Mutating a 66-residue minibinder against a metallo-beta-lactamase domain-containing protein

The target is a metallo-beta-lactamase domain-containing protein from an Acidobacteriota bacterium.

Target sequence: MPQKNLYFNGEAVQIFHQPATTDGNSIVFFRRSDVISTGDIFDPTEYPIIDLKSGGSLQGVLEGLNRLRQMAVPADHVEGGTMIVPGHGRICDTADLDVYQQMVTVVRDRLQDMINRGMTLDQVKAAKPTVDYDPIYGRDTGNWTTDMFIEAAYNSLSMKPGTRGSRGSK

Starting binder sequence: QTEEIELFEEIAEALLQELREYYREERSKGKYLDPEVTEFFHSIIRQIEIFLFIFEEEEEEEEDDD

Predicted structure:
Amino acid sequence: MPQKNLYFNGEAVQIFHQPATTDGNSIVFFRRSDVISTGDIFDPTEYPIIDLKSGGSLQGVLEGLNRLRQMAVPADHVEGGTMIVPGHGRICDTADLDVYQQMVTVVRDRLQDMINRGMTLDQVKAAKPTVDYDPIYGRDTGNWTTDMFIEAAYNSLSMKPGTRGSRGSK
Amino acid sequence: QTEEIELFEEIAEALLQELREYYREERSKGKYLDPEVTEFFHSIIRQIEIFLFIFEEEEEEEEDDD
Repeated sequence: MPQKNLYFNGEAVQIFHQPATTDGNSIVFFRRSDVISTGDIFDPTEYPIIDLKSGGSLQGVLEGLNRLRQMAVPADHVEGGTMIVPGHGRICDTADLDVYQQMVTVVRDRLQDMINRGMTLDQVKAAKPTVDYDPIYGRDTGNWTTDMFIEAAYNSLSMKPGTRGSRGSK
Repeated sequence: QTEEIELFEEIAEALLQELREYYREERSKGKYLDPEVTEFFHSIIRQIEIFLFIFEEEEEEEEDDD
């Protein structure tokens, strides 16, 4: 869905529907305050959540991160940059977003290459495609582990585009 | 829209602007916000979003499919 403009204290607040971790993510841009609330699309404390059953996809996450990067102004502007409020953790800026987006892009490219070579999920996990990022984003236990992310991302990239719902072209 | 809704909007926006300025001041010193202040910021954002979500759904039901 496109953006919607709502008014909050006389100023526009923009809500963008952006399928990413699910088919229901939204980005909220407080235009006067120059604050962006990303929801789960951007959480610098962990690898992206991808809930395939709820319509999430790695491509959707990448699209969401790209949209956030296009919306935000860098912190080195005269009046400061856009404040990026992630789903969890500390308040961020465009430099933090760039680092995260680069990580997701690199991992997507690695996984796609492995898939193109015909590697199975077990082979991909054994190759440790995220090892250089694991100290920052990885978890061995809990609700969203490194292996769960690798599996979801692998499955997301292996699915036909129409089954994820992100394209809609037929 | 009632007076209570307009007052909530005014207070929440003012808090958001104050938190934004406080964050920028701390970052200029090379610091991040204390975890408690960070969680307060998230809480304010969450409350505003709940409020906005209610208005978004009401508008979609009224404006409707066509």

Every structure and binding outcome below is a prediction drawn from a modeled interface, not a measurement.

1. The binder carrying E60Q is predicted to match the baseline, here the starting design, in binding the target. Glutamate and glutamine alike only graze target K4, so the charge at this position in the second helix seems to matter little. The baseline is unchanged.

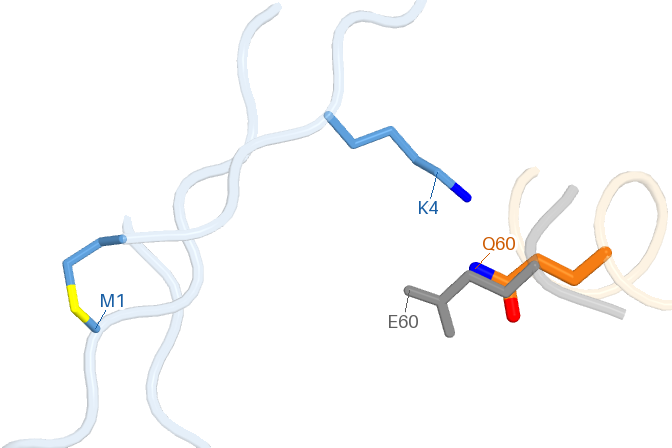
E60Q near target M1 and K4, with the old side chain gray, the new one orange and target residues blue, as in all close-ups. The close-ups each come from a single predicted structure, whose polar contacts are dashed; the text counts only contacts that most of the models share.

2. E9A with L16Q makes predicted binding far weaker. In the baseline's first helix, E9 lies against target F8 and N9 and hydrogen-bonds to the N9 backbone, while L16 rests on target F30 and S33. Alanine cannot form that side-chain bond, and glutamine is a polar partner for an aromatic ring. Either could be responsible, but the variant cannot be placed reliably on the target. Neither is kept.

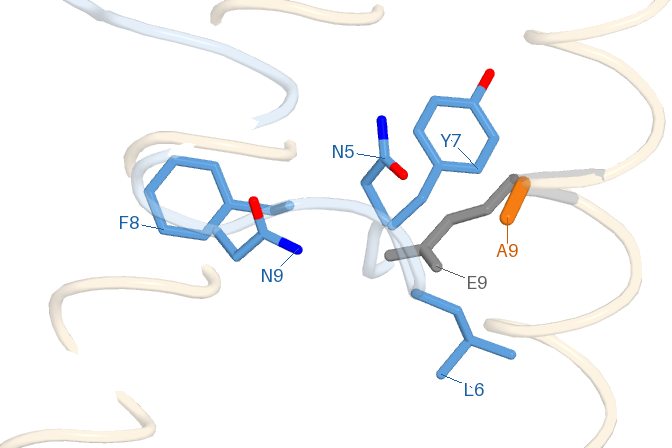
E9A beside target Y7, F8 and N9.

3. Against the target, H42Y makes for a worse binder in the model. H42, in the second helix, touches target P86 and H88 and hydrogen-bonds to the G89 backbone. Tyrosine may present its hydrogen-bonding group at an unsuitable angle for this loop, although the variant's pose is too uncertain to tell. H42 stays.

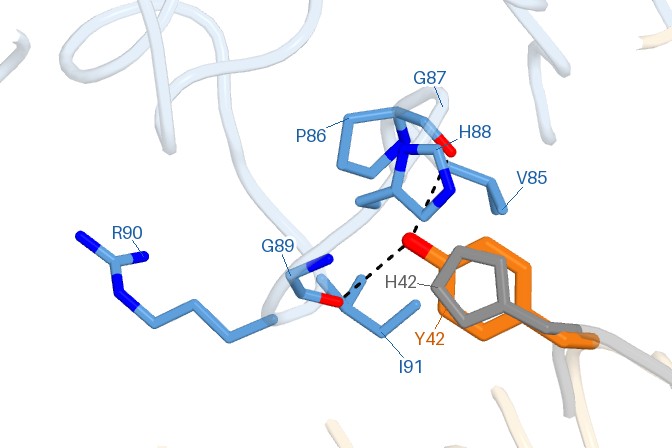
H42Y beside the target stretch from V85 to I91.

4. E9D with T38L renders the binder far less potent in predicted binding. Aspartate keeps the charge of E9 but may be too short to reach target N9. Leucine adds bulk where T38, in the second helix, only skims target G89 and R90. No dependable pose emerges to separate these explanations, and both mutations are dropped.

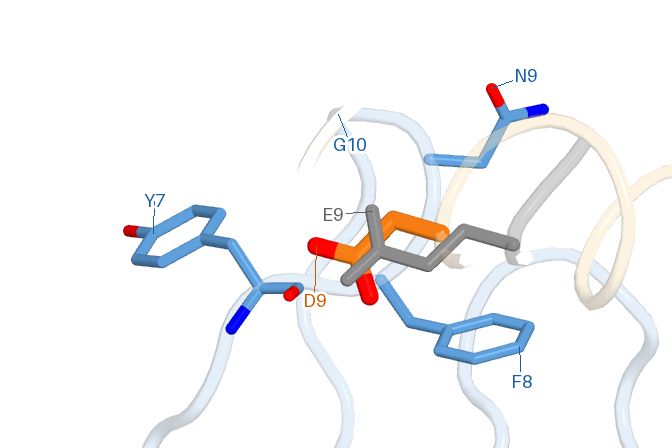
E9D near target F8 and N9, with the variant laid onto the earlier design's pose.

5. L16Y with E49Q appears to impair modeled binding severely. Tyrosine puts a large ring where L16 meets target F30 and S33. Glutamine removes the charge from E49, a second-helix residue that lies on target V28 and hydrogen-bonds to target S37. Crowding or a weaker hydrogen bond is plausible, but the new contacts cannot be determined. The baseline stands.

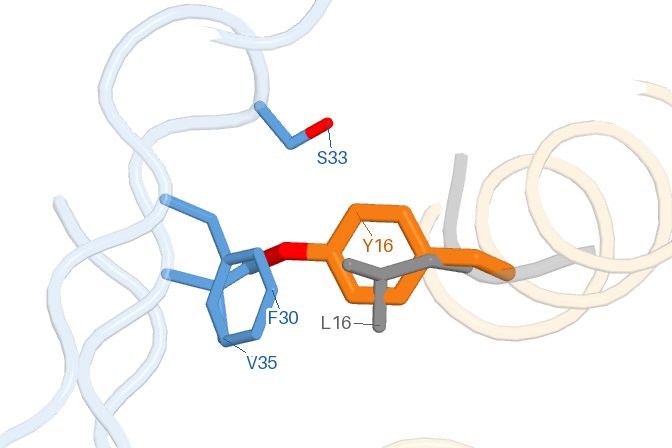
L16Y beside target F30, S33 and V35.

6. H42R with E56V likely favors complex formation, according to the prediction. R42 keeps the hydrogen bond to the target G89 backbone, adds one to the P86 backbone, and lies along G87 and H88. A long, flexible hydrogen-bond donor suits a loop's exposed carbonyls. Farther along the second helix, position 56 trades contact with target K4 for a nonpolar one with L6. Binder I45 also reaches target V85, while binder F8 and A12 leave target F8. The credit cannot be divided, and both mutations enter the baseline.

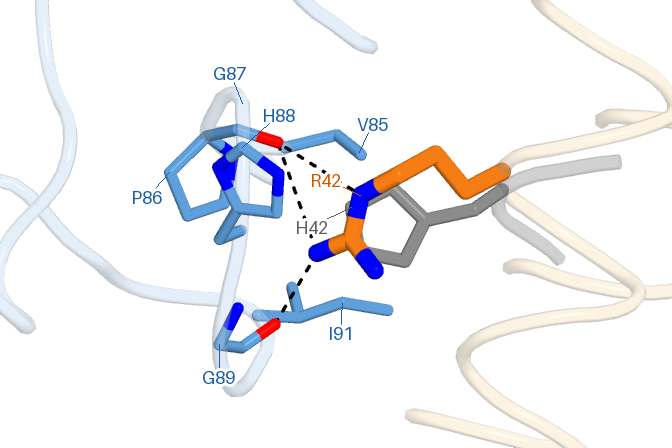
H42R beside target P86, G87, H88 and G89.

7. The binder carrying L16Y and E49D is predicted to underperform the new baseline by a wide margin. L16 had contacted target F30, and E49 target V28 and S37, but the variant has no trustworthy pose. Tyrosine at 16 is shared with variant 5, which casts suspicion on it, yet a shortened acid at 49 could also miss S37. Both are discarded.

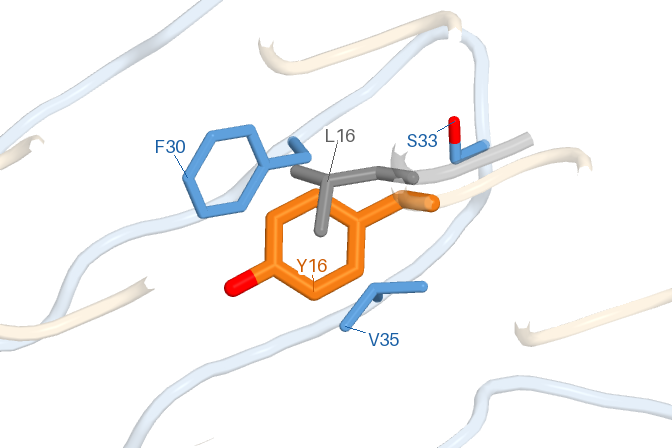
L16Y, from the variant with E49D, near target F30, S33 and V35.

8. E9R with E49L makes predicted binding weaker. R9 still contacts target F8 and N9, now hydrogen-bonding to N9 through its own backbone. L49 keeps contact with target V28 and adds F30, but cannot bond to S37. The added nonpolar contact may not repay that loss, though the charge reversal at 9 could also contribute. Neither is retained.

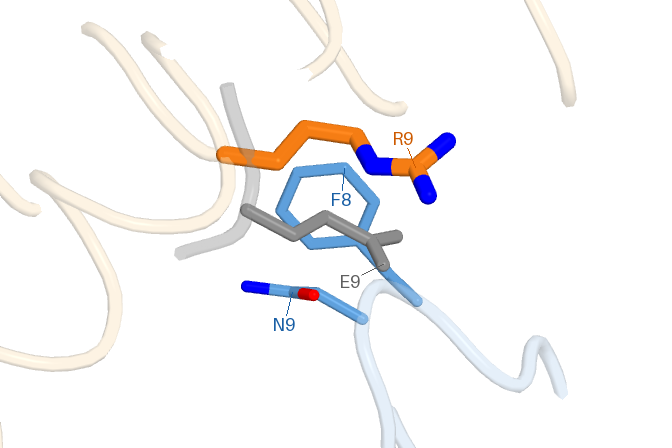
E9R beside target F8 and N9, with the old binder laid onto the new pose.

9. Against the target, I45A makes for a worse predicted binder. I45, in the second helix, spans target F30 and V85, whereas alanine reaches only F30. This lone mutation suggests that the hydrophobic patch needs a side chain large enough to cover it. I45 stays.

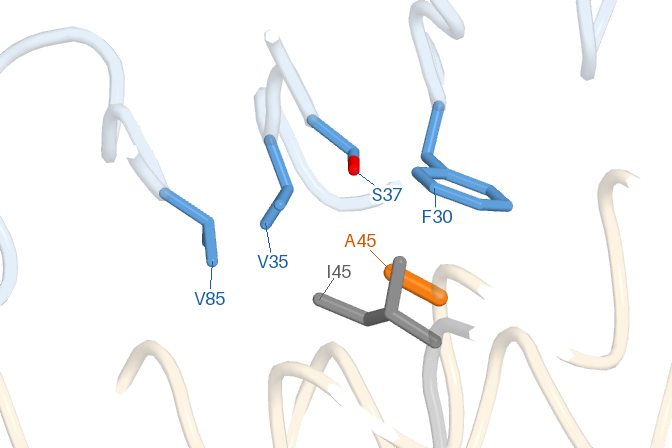
I45A facing target F30, V35, S37 and V85.

10. R20K with T38A renders the binder more potent in predicted binding. In the first helix, K20 preserves arginine's salt bridge to target D34, its contact with M83 and its hydrogen bonds to the S33 and G81 backbones. It also bonds to the D34 backbone, suggesting that a compact ammonium group fits well among these carbonyls. A38 settles against target I91, which threonine only brushed, and binder R27 gains a salt bridge to target D93. Either mutation may account for the gain, and both carry forward.

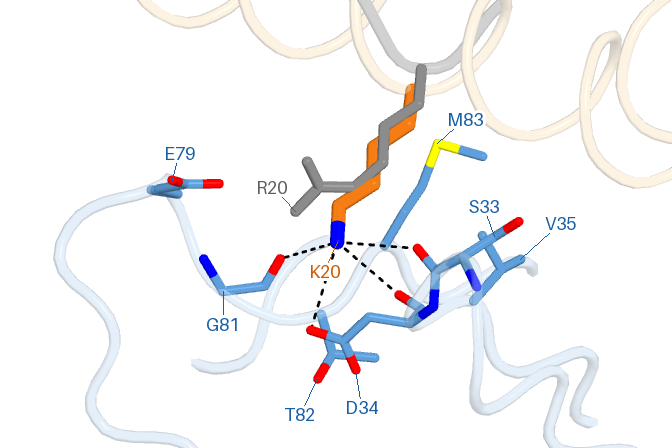
R20K among target S33, D34, G81 and M83.

11. E13N with Y23W appears to improve modeled binding. Both lie in the first helix. N13 stays against target R32 and hydrogen-bonds to the S33 backbone, where glutamate had bonded to S33 itself. W23 gives up tyrosine's hydrogen bonds to the target C92 and D93 backbones, but covers T82 and D93 as well as M83 and I91. The broader ring may be worth more than those bonds, although its effect is not isolated. The pair joins the baseline.

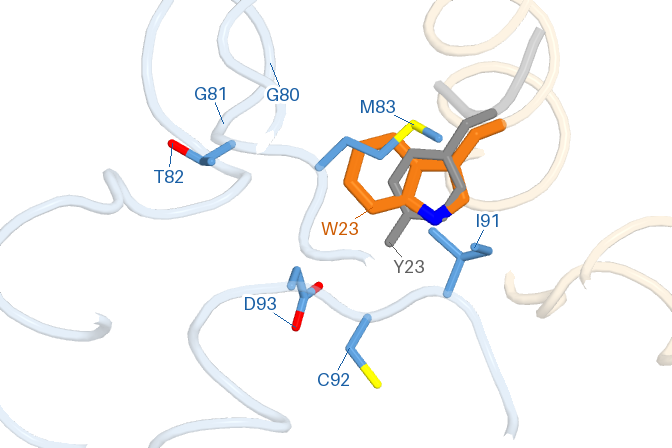
Y23W against target T82, M83, I91 and D93.

12. E49V likely disfavors complex formation in the model. Valine keeps the contact with target V28 but loses the hydrogen bond to S37, as leucine did in variant 8. Binder E9 also loses its salt bridge to target R32. Nonpolar contact alone seems insufficient at 49, and glutamate stays.

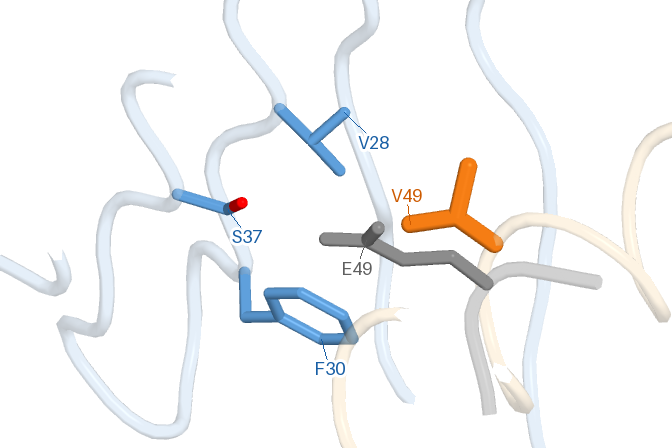
E49V facing target V28, F30 and S37.

13. The binder carrying F53Y is predicted to outperform the baseline in binding the target. In the second helix, Y53 keeps phenylalanine's contact with target I15 and extends to P2. No hydrogen bond is seen for the hydroxyl, so the benefit may come from added contact, as aromatic rings often sit well against proline. Y53 is adopted.

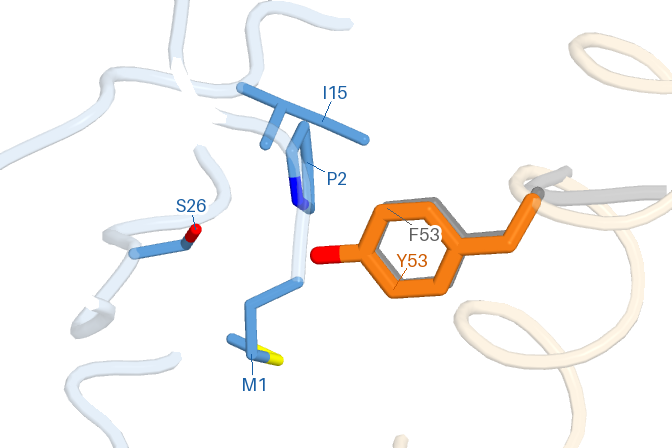
F53Y near target P2, I15 and S26.

14. I45A with Y53F makes predicted binding far weaker. A45 loses target V85 and scarcely reaches F30, while F53 holds neither P2 nor I15 steadily. Variants 9 and 13 separately favor isoleucine and tyrosine here, so both losses probably contribute. The baseline is unchanged.

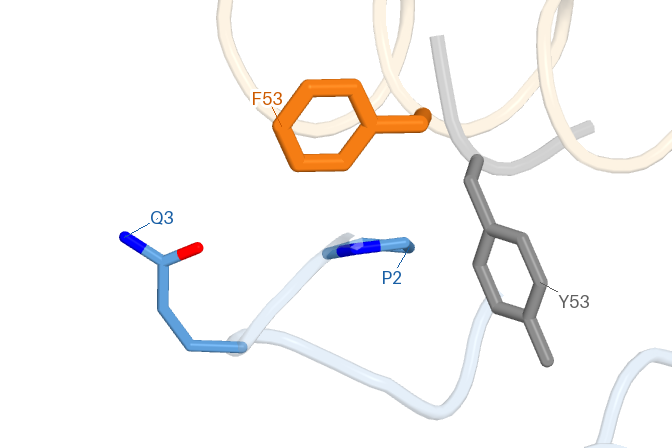
Y53F near target P2 and Q3, with the old binder laid onto the new pose.

15. Against the target, K20N with A38I makes for a far worse predicted binder. N20 still bonds to the target S33 and D34 backbones, but being short and neutral it loses the G81 bond and the D34 salt bridge. I38 contacts target R90 instead of I91, and binder R27 loses its salt bridge to target D93. Bulk at 38 may push the helix away, consistent with variant 4, though neither variant isolates it. Both mutations are dropped.

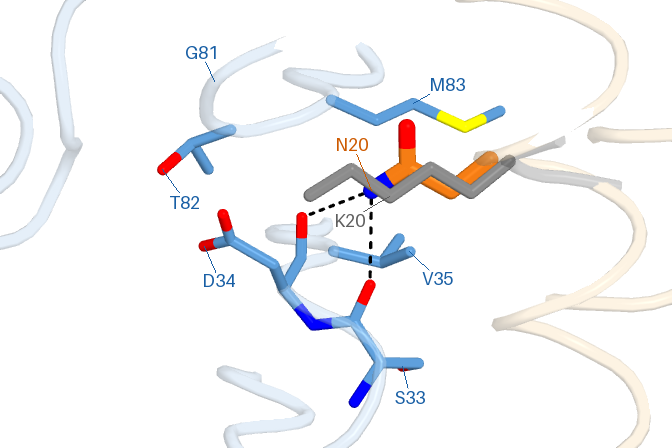
K20N among target S33, D34, G81 and M83.

16. E49V, now on the baseline containing Y53, renders the binder far less potent in predicted binding. Valine again touches target V28 without bonding to S37, and binder E9 loses its hydrogen bond to target N9. The repeated loss supports a role for the S37 bond, though the contacts do not clearly explain why the penalty is larger here. E49 stays.

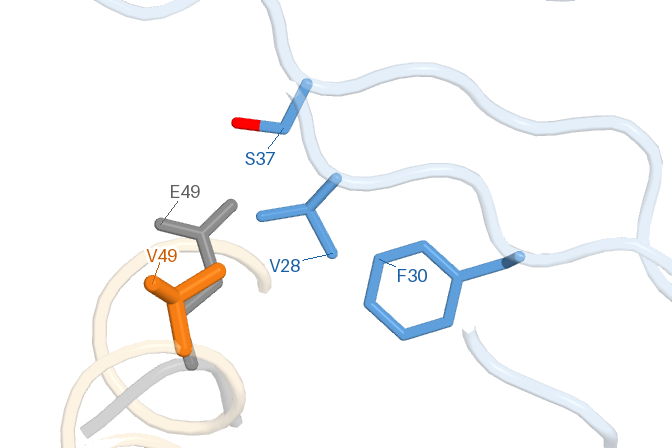
E49V, in the binder containing Y53, beside target V28, F30 and S37.

The best design overall is variant 13, which carries E13N, R20K, Y23W, T38A, H42R, F53Y and E56V. It is predicted to bind far better than the starting design, with a confidently modeled interface.

Final binder sequence: QTEEIELFEEIANALLQELKEYWREERSKGKYLDPEVAEFFRSIIRQIEIFLYIFVEEEEEEEDDD

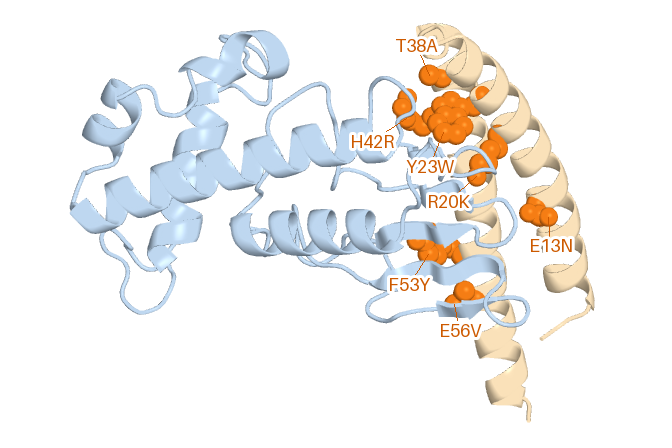
The whole final complex, with the target pale blue, the binder pale orange and side chains that differ from the start as orange spheres.

The predictions favor a binder that covers this target's nonpolar patches and secures them with polar contacts. Single mutations give the firmest guidance: isoleucine at 45 over target F30 and V85, glutamate at 49 reaching target S37, and tyrosine at 53 against target P2 and I15.

Paired mutations suggest the rest. The favored binder has lysine at 20 for target D34 and nearby carbonyls, and arginine at 42 for the target loop from P86 to G89. It places a broad aromatic at 23 and a small residue at 38 against target I91, and valine at 56 against target L6. Near target N9, F30, R32 and S33, it keeps glutamate at 9 and leucine at 16, with asparagine at 13.

The predictions disfavor alanine at 45, tyrosine at 42 and valine at 49, where every other replacement also accompanies a loss. Less certainly, they argue against replacing binder E9 or L16, removing the charge at 20, or adding bulk at 38.